# A Nanobody Against an Archaeal PemK/MazF Toxin

The target was an archaeal PemK/MazF family toxin from a type II toxin-antitoxin system, possibly a single domain of a longer protein.

Target sequence: MADEPAFERGHVIWHDGLFKTTARPWFVLSDDGHPFHGEEYLVAGVTTTQRPDAIELSETGWVVGGLPEPSYVSPWFVTTLKHADIDQGIGMVTDDLSATVCETVRTYLS

Starting nanobody sequence: QVQLVESGGGLVQAGGSLRLSCAASGSIANADILGWYRQAPGKQRELVAAIYRLGYIKYADSVKGRFTLSRDNAKNTVYLQMNSLKPEDTAVYYCNVFNRKAYWGQGTQVTVSS

The predicted pose of the binder on its target:
């Protein structure tokens, strides 16, 4: 295994091939509490479509990085991605924005 | 650990140009993001320009067409060419390298007088 650090909750990453021929961003929901952290991640999809209950990745919400267009986390669109399938990191968001995303995902599971 | 040292800042009149350089202590070839941020007194740090490993370059709307981000992987150096400078561009400019963790330089002051 490479010595690279794992992706962390609040990171946004690129992965192509799940649903489209172009790259799609994903928001990392899981952290080092995941039993396979560093190898697999729970993620929520990111799109440019503003829908009710989607969470805006506002300009002030990024600590580092960003996306080319206004983008929104779809907290109902959750899956697992393997580390080996992630093409690159796009950035990371503030702890407050991360908490909002994760809290919203929880509301769909309880 | 990656150390970043910015240079090229200074005082310039509106309409002028400056070229910022950021020398990294280690390889930048495979970093996820290389970029420049700026912070004016009393304001939040904001993105100026970032280049992603896969080739996409993002500019803040306020600098598009005036600023150009580039890099030289052989020299582990990131550049920001700033043309048509305005007083509102006055800020401390920080170099950033992101590879799972964010590394920041100490910053270089850019002051644009009218």
């Amino acid at each position: 295994m490479a010595d690279e650090p794992a992706f962390e909750r609040g990171h946004v990453i690129w992965h192509d091939g799940l649903f489209k021929t172009t790259a799609r961003p994903w928001f990392v929901l899981s952290d080092d509490g995941h039993p396979f952290h560093g190898e697999e991640y729970l993620v929520a999809g990111v799109t440019t479509t503003q829908r009710p209950d989607a969470i805006e990745l506002s300009e002030t919400g990024w600590v580092v990085g960003g996306l080319p267009e206004p983008s929104y986390v779809s907290p109902w669109f959750v899956t697992t991605l393997k580390h080996a399938d992630i093409d690159q990191g796009i950035g990371m968001v503030t702890d407050d924005l991360s908490a909002t995303v994760c809290e919203t995902v929880r509301t769909y599971l309880s | 650990q990656v150390q970043l040292v910015e240079s090229g800042g200074g005082l310039v009149q509106a309409g002028g140009s400056l070229r910022l350089s950021c020398a990294a202590s280690g390889s930048i070839a495979n970093a996820d993001i290389l970029g420049w941020y700026r912070q004016a007194p009393g304001k939040q740090r904001e993105l100026v320009a970032a280049i992603y490993r896969l080739g996409y370059i993002k500019y803040a709307d306020s600098v598009k067409g005036r600023f150009t981000l580039s890099r030289d992987n052989a020299k582990n150096t990131v550049y920001l060419q700033m043309n048509s400078l305005k007083p509102e561009d006055t800020a401390v400019y920080y170099c950033n390298v992101f590879n799972r963790k964010a590394y920041w330089g100490q910053g270089t002051q850019v002051t644009v007088s009218s």

The site on the toxin comprised an N-terminal loop around P5 and F7, a glycine-rich loop from V63 to P68, and a strand from D87 to M92, with H11, W14 and the helical E59 nearby. Glycines leave the main chain exposed, so this surface offered backbone hydrogen bonds alongside its nonpolar patches.

Numbering is sequential along each chain and follows no antibody scheme. All structures and outcomes were determined by computation, not by experiment. Every mutation was made in the nanobody, and each design was compared with the baseline, the best design up to that point.

## The central strand and the N-terminal loop

The first design, D32N, was probably a far worse binder than the starting nanobody. In CDR1, D32 had rested against the toxin's Q88 and G89 and formed a hydrogen bond to the G89 backbone. With asparagine, the complex could not be modelled reliably. The two side chains are nearly the same size, so the site may be sensitive to the exchange of a carboxylate for an amide, which replaces an acceptor with a donor. The mutation was dropped.

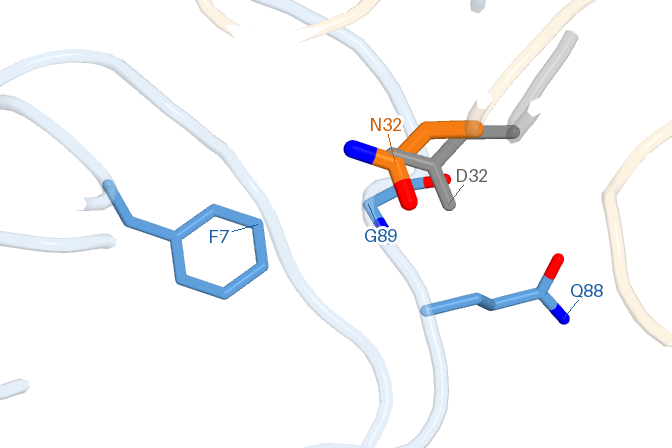
D32N near the toxin's F7, Q88 and G89, with the old side chain in gray, the new one in orange and target residues in blue. Throughout, dashed lines are the polar contacts of just the one model drawn; a bond that most other predictions lack is treated as absent in the text.

The predicted verdict on R100V was reduced binding. R100, in CDR3, had made a salt bridge with the target's E4, donated a hydrogen bond to the P5 backbone and lain along P5 and F7. Valine has neither the reach nor the charge for those polar contacts, and in this background it gave no dependable binding geometry. The baseline kept its arginine.

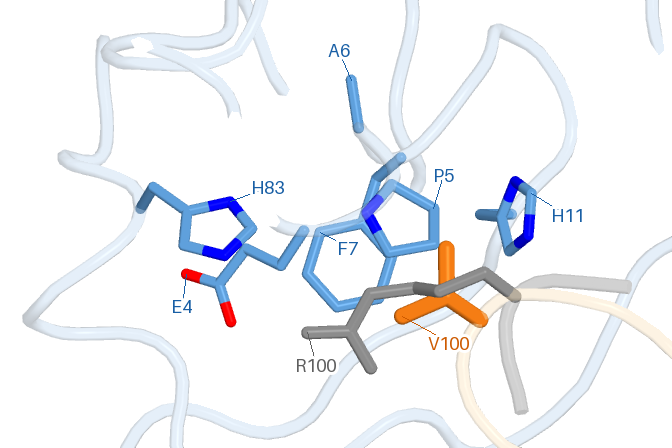
R100V beside target residues E4, P5, A6, F7 and H11.

Benchmarked against the baseline, D32Y+I33R+Y52W ranked far lower for predicted binding. Besides the contacts of D32, it disturbed I33 and the CDR2 residue Y52, both of which had leaned on the toxin's I90. Y52 had also hydrogen bonded to the G66 backbone. A charge beside I90 could have been costly, but with no settled complex and several simultaneous changes, the cause remained open. The design was discarded.

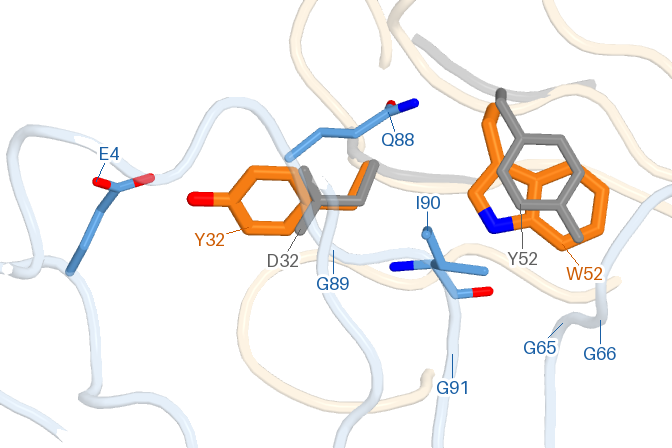
Y52W and D32Y, laid onto the earlier design's pose, near target residues G65, G66, Q88, G89 and I90.

Y52R, tried alone, was likely a much poorer binder. The tyrosine had spanned two parts of the target, offering its ring to I90 and a hydrogen bond to G66, whereas the arginine variant found no consistent placement. A flexible, charged side chain was presumably a poor substitute for a ring on this partly nonpolar surface, and it was not kept.

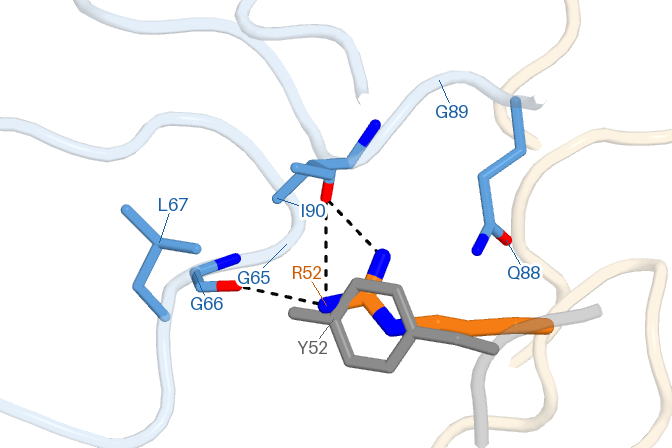
Y52R among the toxin's G65, G66, L67, G89 and I90.

For D32Y on its own, the prediction was weaker binding. The tyrosine stayed against the target's Q88 and G89, reached F7 and made a main-chain hydrogen bond to Q88, while the binder's K101 and A102 picked up P5 and V64 of the toxin. However, the bond to the G89 backbone disappeared, as did the main-chain bond from the binder's R53 to Q88. Added surface apparently did not repay the polar losses, although the contacts do not explain why tyrosine fared less badly than asparagine. D32 stayed.

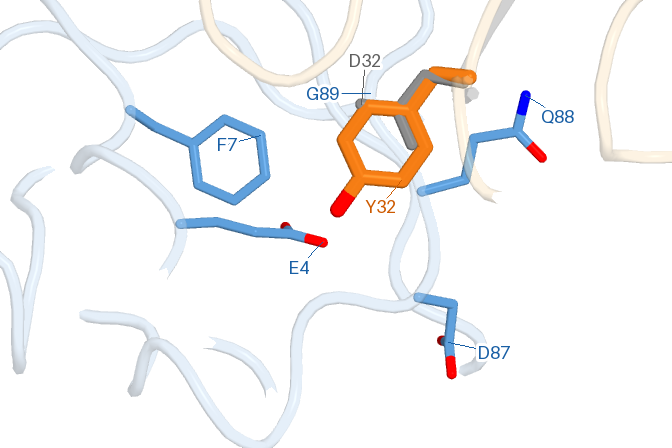
D32Y with target residues F7, D87, Q88 and G89.

## CDR2 and CDR3 across the strand and the glycine-rich loop

Set against the baseline, L54I+Y56F+F98Y ranked about equally for predicted binding. I54 preserved the leucine's contacts with the toxin's Q88 and added W14, and F56 extended from P68 to L67 and I90. In CDR3, Y98 kept V64 and G91 but traded H11 and M92 for G89. The binder's D32 gained a main-chain bond to Q88, while its framework residue W104 left V64. These conservative exchanges seem to have redistributed contacts without net benefit, and the baseline was unchanged.

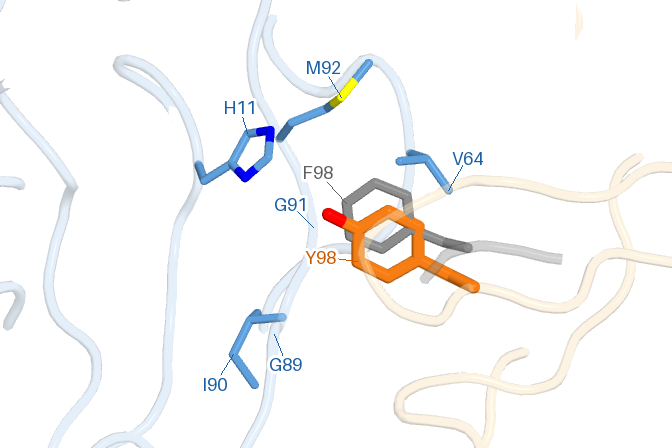
F98Y near the target's H11, V64 and G89 to M92.

Y52I+L54F+R100W was probably a far worse binder. It removed the Y52 hydroxyl that had bonded to the toxin's G66, enlarged the side chain against Q88, and replaced the partner of E4 with a bulky indole. No trustworthy structure emerged to separate these effects, and none of the mutations was retained.

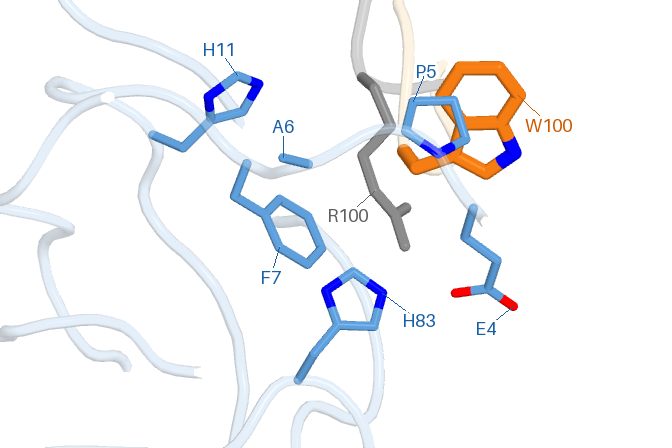
R100W beside target residues E4, P5, F7 and H11.

The computed verdict on D32R+Y52F+K58Y was sharply reduced binding. The original residues had each hydrogen bonded to the target's backbone: D32 at G89, Y52 at G66 and K58 at L67. The design reversed a charge, deleted a hydroxyl and exchanged an amine for a ring, and its position on the toxin became uncertain. The combined loss of backbone recognition is a plausible cause. It was set aside.

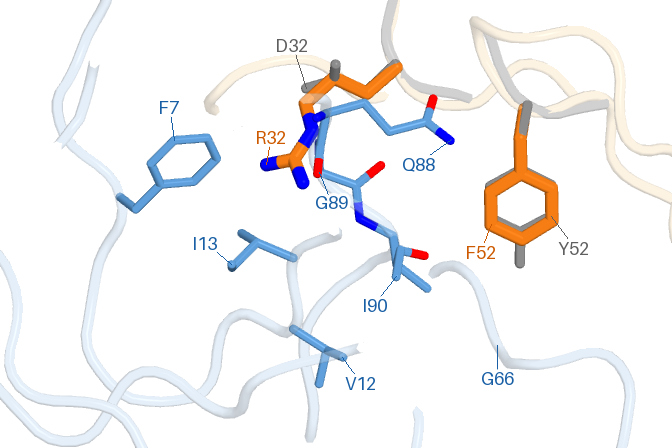
Y52F and D32R, laid onto the earlier design's pose, near the toxin's F7, G66, Q88, G89 and I90.

Compared with the baseline, Y52W+F98Y+R100V ranked higher for predicted binding. W52 covered the target's G65, G66 and I90 and hydrogen bonded to the I90 backbone in place of G66. Y98 added a hydrogen bond to H11 and again exchanged M92 for G89. V100 gave up the E4 salt bridge and the bond to P5, but nestled against P5, A6 and F7 and made a main-chain bond to H11. The binder's K101 also reached P5, while R53 and L54 lost their main-chain bonds to Q88.

Each mutation had already appeared in a design that brought no gain, and R100V alone had been detrimental. Their value therefore seems to have depended on context, and none can take the credit individually. This design became the baseline.

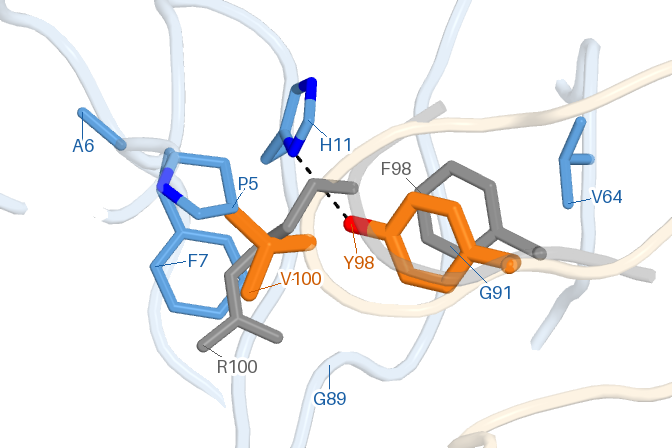
F98Y and R100V against target residues P5, A6, F7, H11, V64, G89 and G91.

L54F+Y56D+Y98N was likely a far weaker binder than this new baseline. L54 had contacted the toxin's Q88, Y56 had rested on P68, and Y98 had bridged H11, V64 and the strand glycines. Small polar side chains cannot cover such surfaces as rings do, which may be why no stable arrangement was predicted, though L54F could also have contributed. The design was rejected.

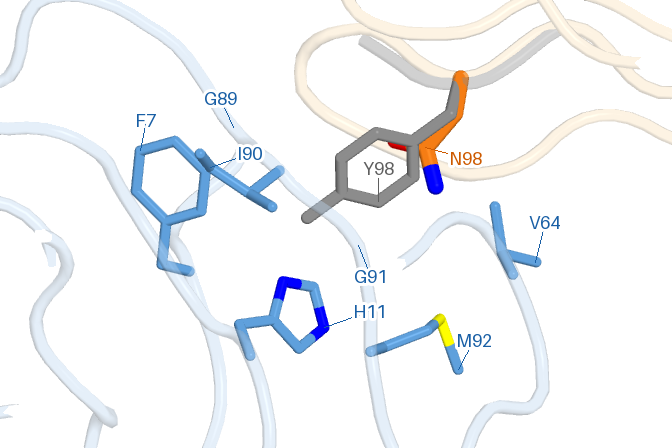
Y98N, laid onto the earlier design's pose, near the target's H11, V64, G89, G91 and M92.

## The edges of the interface

On L54R+N96Y+A102V, the predicted verdict was reduced binding. R54 and Y96 touched only what their predecessors had, the toxin's Q88 and V64 respectively, while V102 pressed on V64 and M92, which alanine had merely grazed. Elsewhere in the binder, W52 lost I90, Y98 lost V64, and the framework residue Y37 moved its hydrogen bond from the backbone of G65 to that of V63. Extra bulk around V64 may have displaced the central aromatics. The baseline stood.

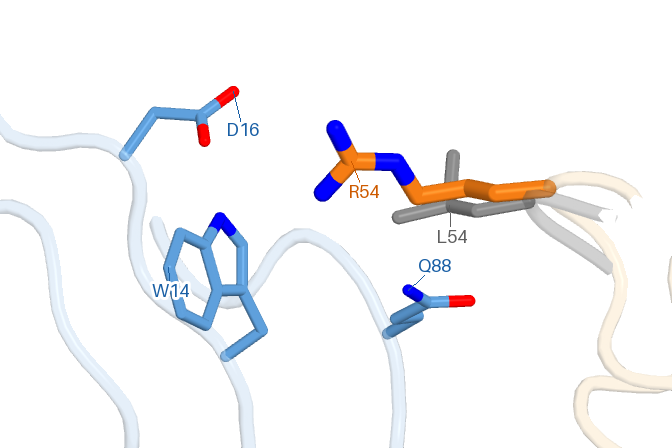
L54R near the toxin's W14, D16 and Q88.

Measured against the baseline in the model, K101W ranked lower for binding. Like the lysine, the tryptophan contacted only the target's P5, and the binder's Y98 shifted its nonpolar contact from H11 to M92. The larger ring thus found no new partner and may have unsettled CDR3, but these small differences do not fully explain the decline. K101 was retained.

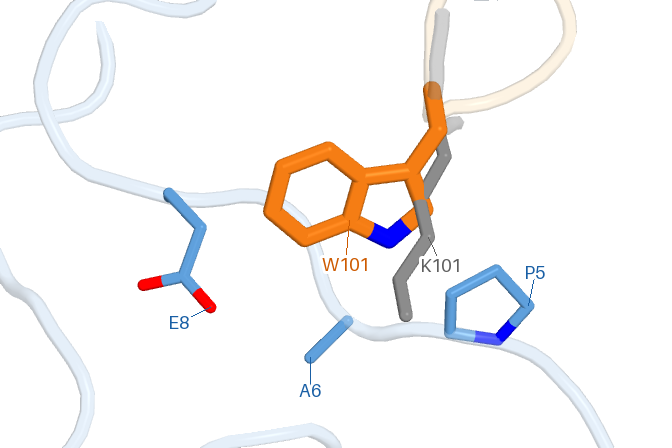
K101W beside target residues P5, A6 and E8.

D32S+V100L+A102N was probably a much worse binder. It shortened the side chain that bonded to the toxin's G89, lengthened the one fitted against P5, A6 and F7, and put an amide near the nonpolar V64 and M92. The complex could not be placed with any certainty. The result agreed with the sensitivity already seen at position 32 without isolating it, and the design was abandoned.

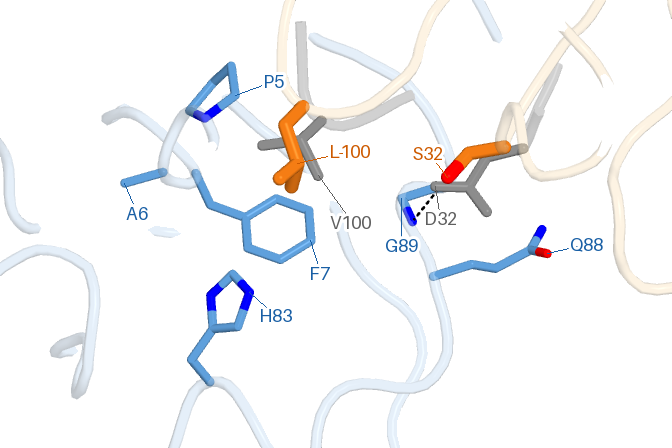
V100L and D32S near the target's P5, A6, F7, Q88 and G89.

The prediction for R53Y+K58R+Y98L was greatly reduced binding. In the baseline, R53 hydrogen bonded to the target's D87 backbone, K58 formed a salt bridge with E59, and Y98 bonded to H11. Arginine preserved the charge at 58, but position 53 lost its charge and position 98 its ring and hydroxyl. Without a reliable model, the loss could not be apportioned. None of these changes was carried forward.

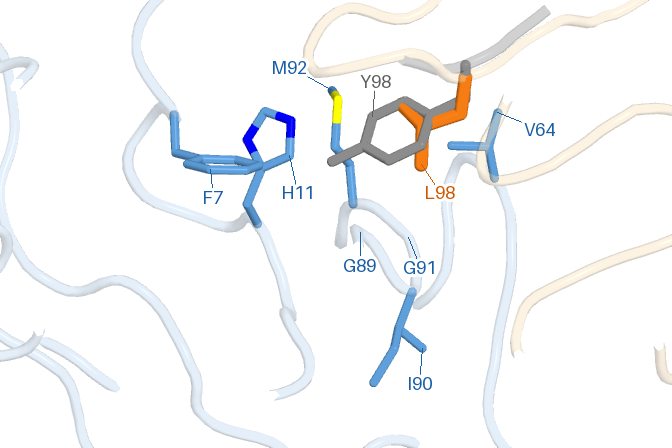
Y98L among target residues H11, V64, G89, G91 and M92.

## Within and beside CDR2

Benchmarked against the baseline, I57T ranked higher for predicted binding. Neither isoleucine nor threonine at this CDR2 position made a persistent contact with the toxin, but the neighbors changed. L54 reached the target's W14 and recovered its main-chain bond to Q88, and Y56 gained a hydrogen bond to the G66 backbone. Threonine keeps the β-branched shape while being smaller and more polar, and it may have let the loop sit more favorably. I57T joined the baseline.

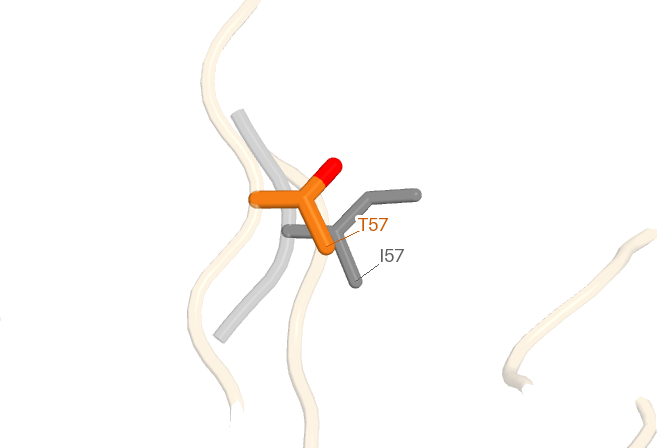
I57T, with no target residue close enough to be drawn.

I33M was probably a better binder than that baseline. The isoleucine had contacted the toxin's I90, whereas methionine only brushed V64 and G65. Meanwhile the binder's Y98 moved onto I90 and Y56 onto G66, although Y98 lost its hydrogen bond to H11 and V100 lost A6. An unbranched, flexible side chain may have made room for the aromatics to settle, since its own contacts do not account for the gain. The mutation was kept.

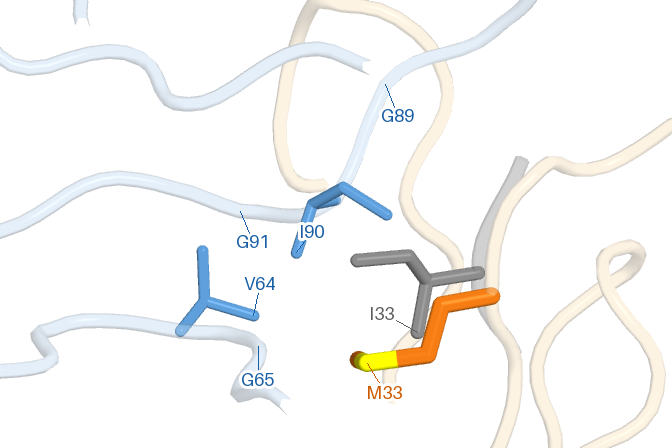
I33M near the target's V64, G65, G89, I90 and G91.

The computed verdict on R53P was severely reduced binding. Arginine had bonded to the toxin's D87 backbone and lain against Q88, while proline made no lasting contact. The binder's L54 also lost I90, and Y56 lost G66 and L67. A new contact from W52 to Q88 and the restored bond from Y98 to H11 did not compensate. Proline restricts the main chain and lacks an amide hydrogen, so it probably distorted CDR2 as well as removing an anchor. R53 remained.

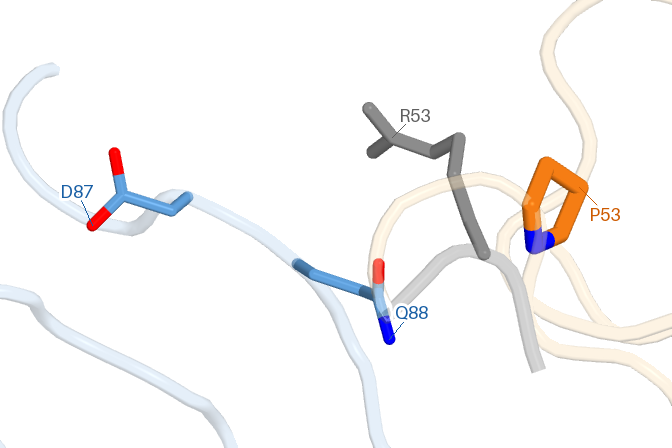
R53P beside target residues D87 and Q88.

Relative to the baseline, R53Y+L54F+Y56P ranked far lower for predicted binding. It replaced the residue bonded to the target's D87, the leucine fitted among W14, Q88 and I90, and the tyrosine lying along G66 to P68. No credible complex resulted. Bulkier rings and a proline together may have been more than this closely fitted loop could accommodate, and the design was not adopted.

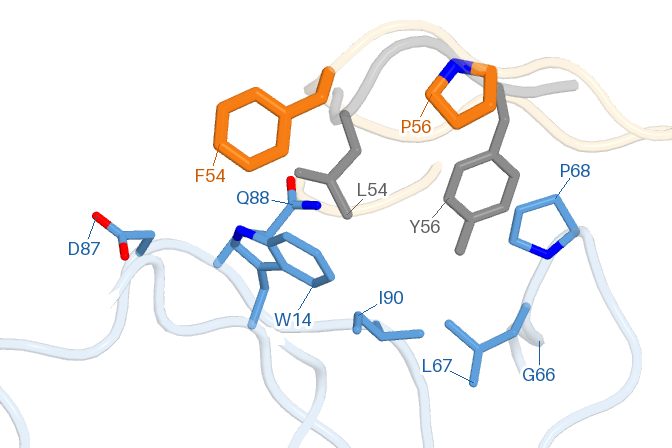
L54F and Y56P near the toxin's W14, G66, L67, P68, Q88 and I90.

## What the toxin's surface favors

The best design overall carried I33M+Y52W+I57T+F98Y+R100V. Its interface was modelled with confidence, and it was predicted to bind far better than the starting nanobody.

Final nanobody sequence: QVQLVESGGGLVQAGGSLRLSCAASGSIANADMLGWYRQAPGKQRELVAAIWRLGYTKYADSVKGRFTLSRDNAKNTVYLQMNSLKPEDTAVYYCNVYNVKAYWGQGTQVTVSS

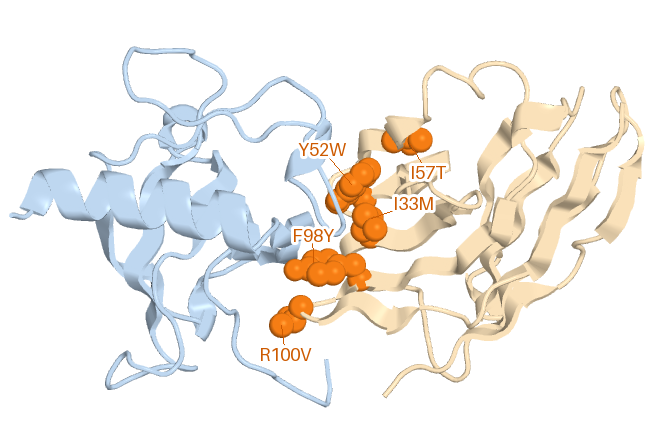
The final complex, with the target in pale blue, the binder in pale orange and the side chains that differ from the start as orange spheres.

The predictions favor aromatic side chains that cover the toxin's glycines and nonpolar residues while hydrogen bonding to its backbone. In the final model, the binder's W52 bonded to I90, Y56 to G66, Y98 to G91 and Y37 to G65, with Y37, Y98 and W104 gathered around V64. Around this core, the predictions favor aspartate at 32 for the target's G89, arginine at 53 for D87, an aliphatic residue at 54 for W14 and Q88, and lysine at 58 for E59 and L67. Compact V100 suited P5 and F7 when accompanied by W52 and Y98. M33 and T57 appeared to help indirectly, through the fit of other residues.

The predictions argue against replacing D32, putting arginine at 52 or proline at 53, and enlarging K101 to tryptophan. Less certainly, because the evidence came from combined mutations, they also disfavor phenylalanine at 54, removing the rings at 56 and 98, and crowding the toxin's V64.